# Fitting a minibinder to a Clostridium STAS/SEC14 domain-containing protein

The surface covered by this binder was a patchwork of loops and short stretches of helix, with hydrophobic side chains lying among polar and charged ones. It belonged to a STAS/SEC14 domain-containing protein from Clostridium, and the binder was a helical miniprotein of 64 residues.

The target sequence: MKIQKKNNMSNYSMEVIGNKAILSSKGMFSKEDAENYIKDFVTFTRSNNTSSLILVIENAELKTSFPDVKPFYEKMSELYINSNFKKKYMLMPESAIAGMQIKKLDEKFFKEIKMISNINEAI

The starting binder: MEKTPEQKRFIELLEKIIRLGRNPEMRQEFRDLLREISGVDVSDEEKEKVVAEAEEAIKILRAQ

Co-folded model of the target and the binder:
């Protein structure tokens, strides 16, 4: 199963490749994009046996988001933390602004999701 | 062709980031703005990158 949504500003996908659930996010998310991402993540986790999968949140090309998306960072953090994936990894965005927004997440997030610099580290 | 109110407000925010970030006399205002946006303090080495990213984002949005 692969979910993908793309417009002229953002592109995200959710796909199982081998034993990994690869969640890729690129560009600048609007509020609508963030709302769609949340709905699609819930659908994706319900459609797959997540306990057998390694979650890889690939945010390297994620840019800054519109200001009204901040509540959705918090909601997505909760969804990632509470999901039943075997292991959870995130690639930090290259964008400084997006990276700062992620760094604002509480310590619970960083205890549950391991930050990596290369997808090969998601073992 | 017409930008949404959301896009217009975002462009205005990005312009403010650039204006404050390029003015050494507005250092505290720049820091306060970025704390409001991100919830954390921006380091000195990150300021230059933040301004450059704001400039790139405006360029992309205006090309729409």
């Amino acid at each position: 199963m692969k979910i993908q949504k793309k417009n002229n500003m953002s592109n995200y996908s959710m796909e199982v490749i081998g034993n990994k659930a690869i969640l890729s996010s690129k560009g600048m998310f609007s509020k609508e994009d963030a709302e769609n991402y949340i709905k699609d993540f819930v659908t994706f986790t319900r459609s797959n046996n997540t306990s057998s999968l390694i979650l890889v949140i690939e945010n390297a090309e994620l840019k800054t988001s519109f200001p009204d998306v901040k509540p959705f960072y918090e909601k997505m953090s909760e969804l990632y933390i509470n999901s039943n994936f075997k292991k959870k990894y995130m690639l930090m965005p290259e964008s400084a602004i997006a990276g700062m927004q992620i760094k604002k997440l509480d310590e619970k997030f960083f205890k549950e999701i391991k930050m990596i610099s290369n997808i090969n580290e998601a073992i | 062709m017409e930008k949404t109110p959301e896009q217009k407000r975002f462009i205005e925010l990005l312009e403010k980031i650039i204006r404050l970030g390029r003015n050494p006399e507005m250092r505290q205002e720049f820091r306060d703005l970025l704390r409001e946006i991100s919830g954390v303090d921006v380091s000195d080495e990150e300021k230059e990158k933040v301004v450059a990213e704001a400039e790139e984002a405006i360029k992309i949005l205006r090309a729409q």

Every structure and binding effect described here was computed, not measured. Each design was built on the best one so far, which we will call the reference, and compared with it.

## The second and third helices

S38T+E53D was predicted to improve binding and replaced the start as the reference. The starting binder had no reliable placement on the target. Now Thr38, in the binder's second helix, rested against the target's Met100 and Gln101. Asp53, in the third helix, lay against target Ser95 and Ile97, hydrogen bonding to Ser95 and the backbone of Ala96 and Ile97. A short carboxylate suits exposed backbone amides at the start of a helix, although either substitution could have supplied the gain.

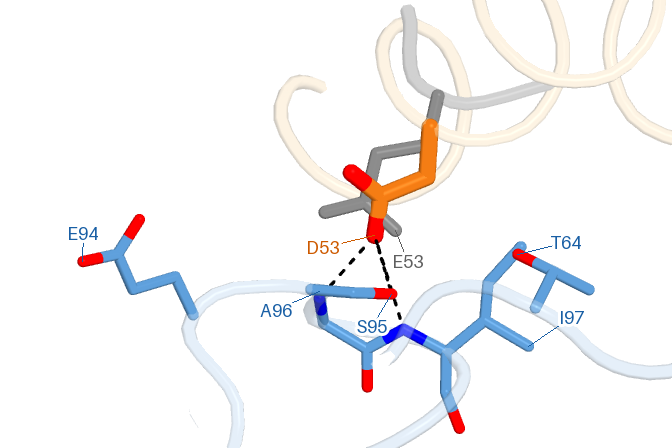
E53D beside target Ser95, Ala96 and Ile97, with the old side chain gray, the new one orange and target residues blue. In every panel, a dashed line is a polar contact in that particular model; the discussion ignores those that don't recur across predictions.

I60W, further along the third helix, was also predicted to improve binding, and we carried it forward. Isoleucine had touched the target's Met28, whereas tryptophan reached Met9, Gly27 and Lys63. Its broad ring probably covered these loops better. Contacts shifted elsewhere too, including the loss of a salt bridge between binder Glu46 and target Lys103.

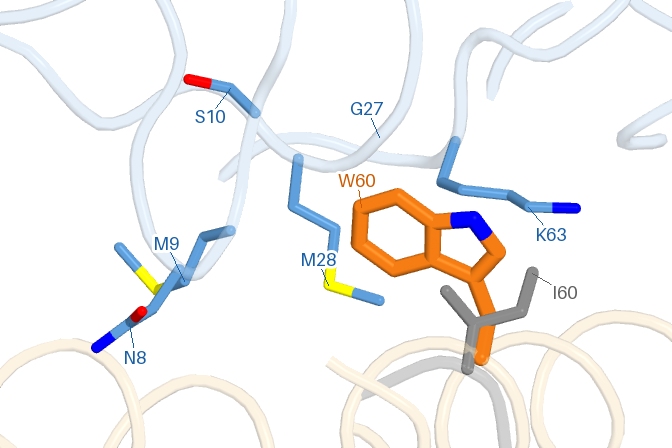
I60W near target Met9, Gly27, Met28 and Lys63, with the old binder laid onto the new pose.

## The first helix and the target's loops

With R9Y+F10L, predicted binding stayed about the same, and so did the reference. Binder Arg9 had leaned on target Phe66 and formed a salt bridge with Asp68; tyrosine touched Pro67 instead. Binder Phe10 had spanned target Met9, Met28, Ser65 and Phe66, of which leucine kept only Phe66. Trp60 gained contact with target Met28, perhaps offsetting these losses.

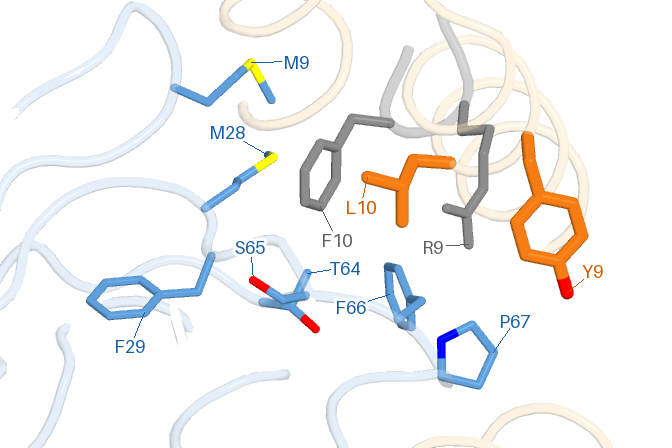
R9Y+F10L facing target Met9, Met28, Ser65, Phe66 and Pro67.

E6F+E36V likewise made no appreciable difference to predicted binding and was set aside. In the first helix, Phe6 added the target's Ser30 and Phe66 to the Met9 contact that glutamate had made. In the second, Val36 touched target Pro67 just as glutamate had. Broader contact did not by itself make a better design.

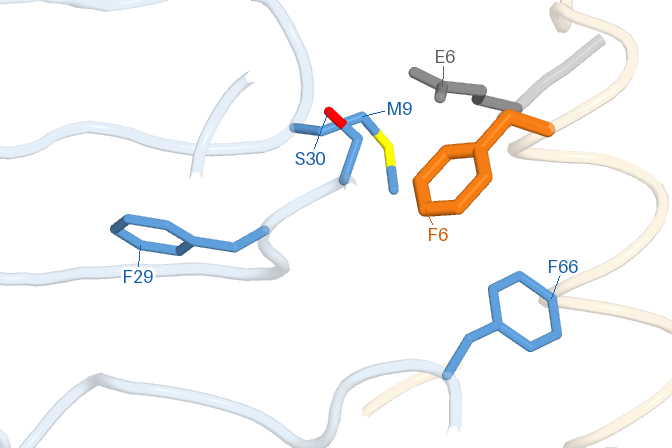
E6F beside target Met9, Ser30 and Phe66.

F10L+L13F was predicted to impair binding, so the reference stood. Binder Phe10 and Leu13 had both lain against target Phe66, and after the swap the binder could no longer be placed with confidence. Since Leu10 had been tolerated alongside Tyr9, suspicion fell on the bulkier Phe13 or on the combination.

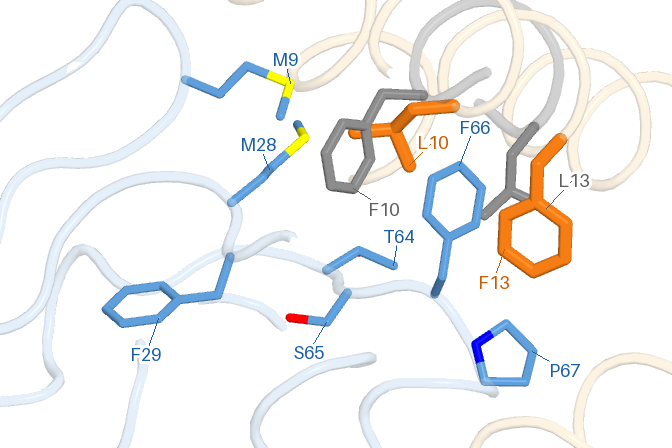
F10L+L13F near target Met28, Phe66 and Pro67.

## The loop between the second and third helices

For V42P, the prediction was impaired binding, and we kept valine. It had nestled against the target's Met100, which proline only grazed. Binder Val50 also lost Met100, and Asp53 lost its hydrogen bond to target Ser95. Proline's constrained backbone may have disturbed both the loop and the helix following it.

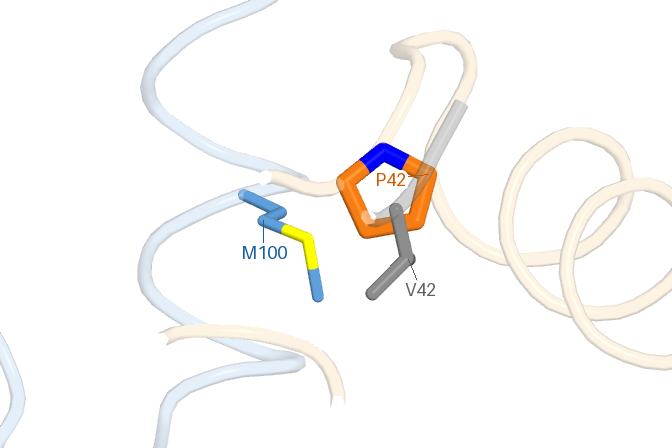
V42P next to target Met100.

V40K, too, was predicted to impair binding and was dropped. Valine had sat against target Met100 and Lys104, but lysine found no lasting partner, and the binder took a different pose. A positive charge was plausibly a poor match for a methionine flanked by lysines.

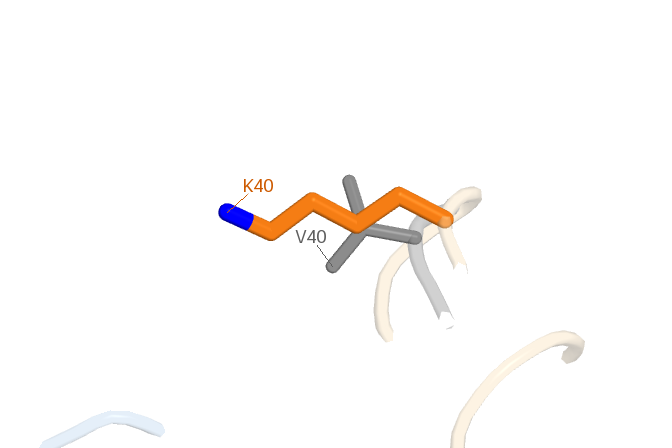
V40K, with the old binder laid onto the new pose and no target residue close enough to be drawn.

## Around the target's Met28, Thr64 and Lys104

F10M was predicted to improve binding greatly and became the reference. Methionine touched the same target residues as phenylalanine had: Met9, Met28, Ser65 and Phe66. Elsewhere, binder Trp60 gained Met28 and Leu13 lost Phe66. These contacts hardly explained so large a change, though a flexible, unbranched chain may have fitted between the loops more comfortably than a rigid ring.

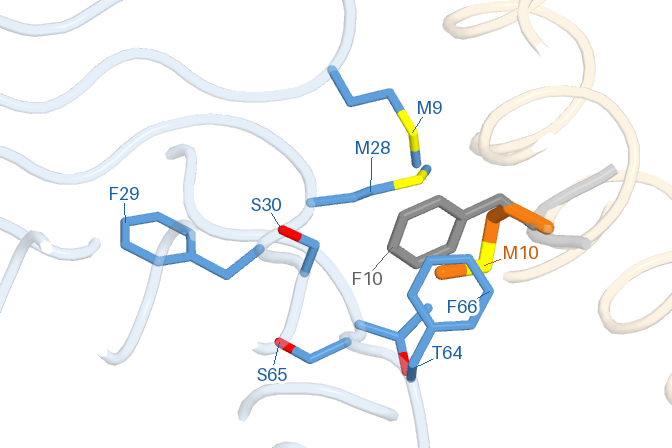
F10M among target Met9, Met28, Ser65 and Phe66.

I17T+G39Q was predicted to impair binding severely and went no further. Ile17, in the first helix, had just brushed target Ile97, and threonine made no consistent contact. In the binder's loop, Gly39 had hydrogen bonded through its backbone to target Lys104. Glutamine lost that bond, although it touched Lys104 and hydrogen bonded to Lys70. The loop may have needed glycine's flexibility, or the helix bundle isoleucine's hydrophobic bulk; this pair could not tell us which.

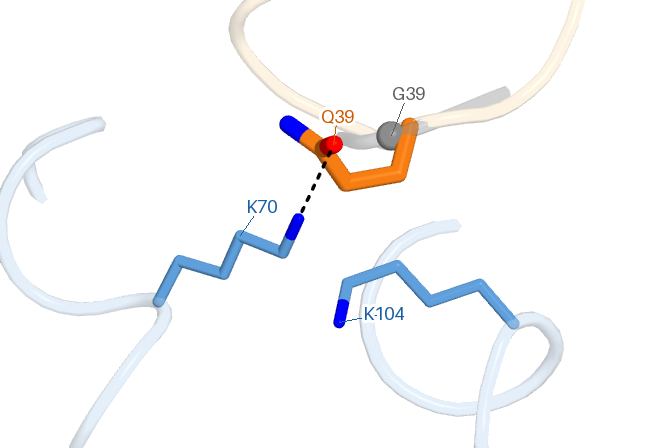
G39Q beside target Lys70 and Lys104.

A57E was predicted to improve binding, and we adopted it. From the third helix, alanine had scarcely reached target Met28. Glutamate lay along Met28 and Lys63 and hydrogen bonded to Ser95 and to both the side chain and backbone of Thr64. Its length and carboxylate apparently let it bridge two target loops, outweighing binder Asp53's loss of Ser95.

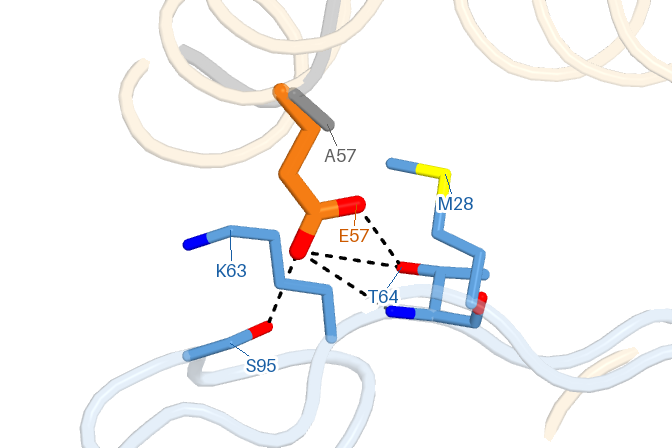
A57E among target Met28, Lys63, Thr64 and Ser95.

L14I+V50Y left predicted binding essentially unchanged and was not kept. In the first helix, Ile14 settled against target Thr64, which leucine had only skimmed. In the third, Tyr50 added target Ala96 to valine's contacts with Ile97 and Met100. However, binder Met10 lost Met9 and Thr64, and Val42 lost Met100, so gains and losses may have cancelled.

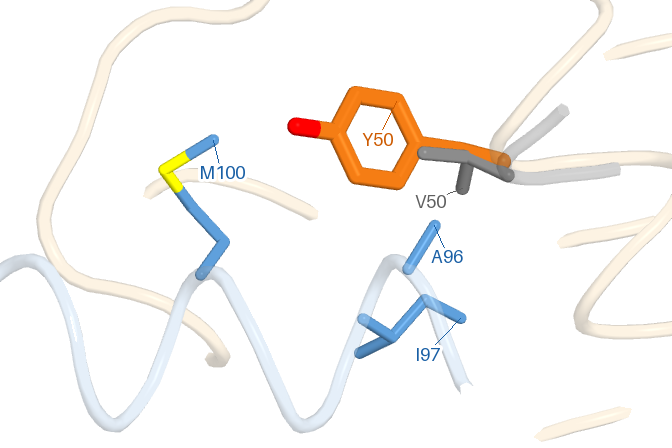
V50Y against target Ala96, Ile97 and Met100.

A large impairment of binding was predicted for M10V+L14V, and the reference remained. Of methionine's target partners, Val10 kept Met28 and Phe66 but lost Met9, Thr64 and Ser65. Val14 gave up leucine's light contacts with target Met28, Thr64 and Ile97, and binder Glu57 lost its bond to the Thr64 backbone. Shortening both side chains probably left this region underfilled.

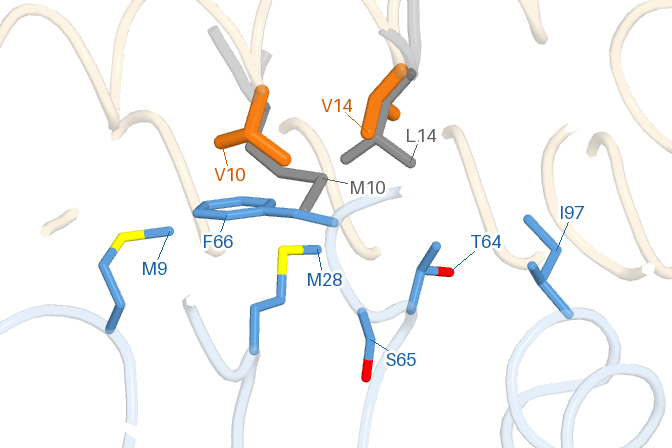
M10V+L14V facing target Met9, Met28, Thr64, Ser65, Phe66 and Ile97.

## Along the target's Phe66 and Pro67

E6L+L61I was predicted to improve binding, giving us a new reference. Binder Glu6 had by now only glancing contact with target Met9, Ser30 and Phe66, whereas leucine packed against Phe66. At the end of the third helix, Ile61 kept leucine's contact with target Met28 but lost Met9. Leucine is a natural partner for an aromatic ring, yet Phe6 had also reached Phe66 in a design that gained nothing, so the credit stayed with the pair.

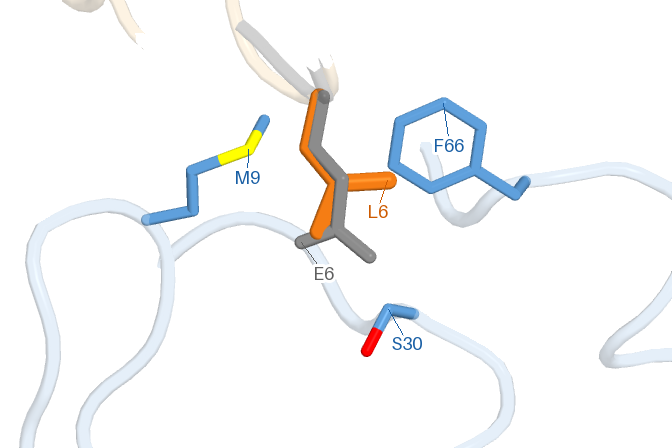
E6L near target Met9, Ser30 and Phe66.

I37V had little effect on predicted binding, and isoleucine stayed. This second-helix residue hydrogen bonded to target Gln101 through its backbone, which valine did equally.

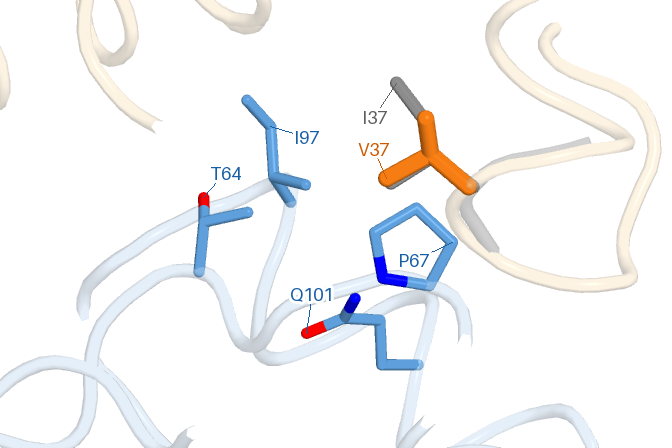
I37V near target Pro67, Ile97 and Gln101.

Predicted binding also held level with R9Q, which we did not retain. Glutamine only brushed the target's Phe66, where arginine had rested, and binder Glu46 regained its salt bridge with target Lys103. Together with the tyrosine design, this suggested that arginine was not essential.

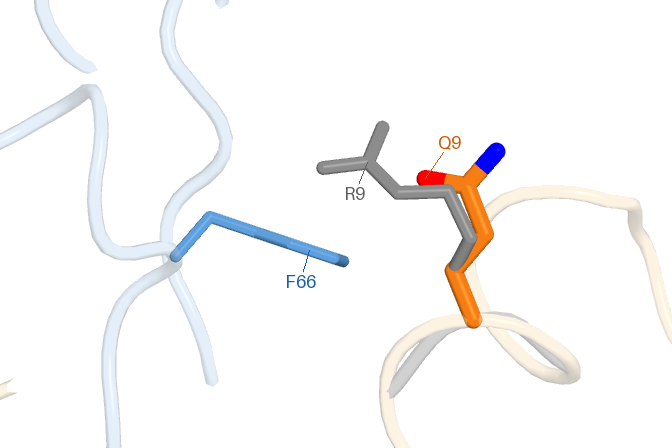
R9Q beside target Phe66.

L13I+K49A was predicted to improve binding and was carried forward. Ile13 touched target Pro67, as leucine had. In the third helix, Lys49 had lain against target Ala96 and hydrogen bonded to the Glu94 backbone; alanine lost the bond and nearly all the contact. Meanwhile, binder Asp53 regained hydrogen bonds to target Ser95 and the Ile97 backbone. Removing the lysine may have freed the aspartate, but neither substitution was tested alone.

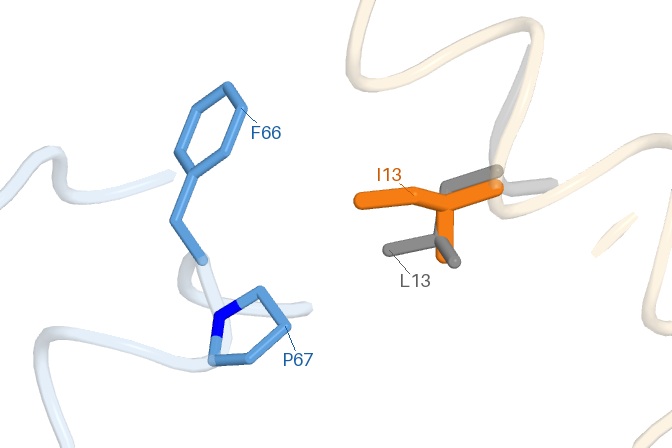
L13I beside target Phe66 and Pro67.

## What the target asks of a binder

That design was the best overall, with a confidently modelled interface and far better predicted binding than the start. It carried E6L+F10M+L13I+S38T+K49A+E53D+A57E+I60W+L61I.

Its sequence: MEKTPLQKRMIEILEKIIRLGRNPEMRQEFRDLLREITGVDVSDEEKEAVVADAEEEIKWIRAQ

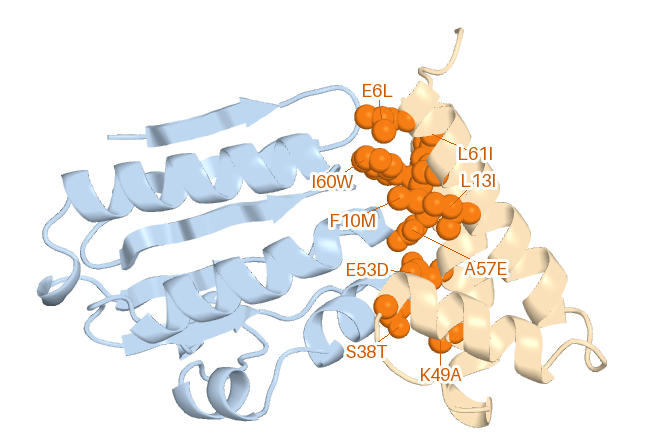
The final complex, with the target pale blue, the binder pale orange and side chains that differ from the start as orange spheres.

The predictions favored hydrophobic cover for the target's Met9, Met28 and Phe66, above all a long, flexible methionine at binder position 10 and a broad tryptophan at 60. Aliphatic residues at 6, 13 and 61 accompanied them, though these arrived in paired substitutions. Around target Met100, they favored keeping the binder's Val40 and Val42, with Thr38 and Val50 alongside.

Between these patches, the favored designs offered carboxylates: binder Glu57 for target Thr64 and Ser95, and Asp53 for Ser95 and the backbone just beyond it. Binder positions 9 and 37 tolerated the alternatives tried.

The predictions argued against lysine at binder position 40 and proline at 42. They also disfavored shortening 10 and 14 together, pairing Leu10 with Phe13, and combining Thr17 with the loss of Gly39.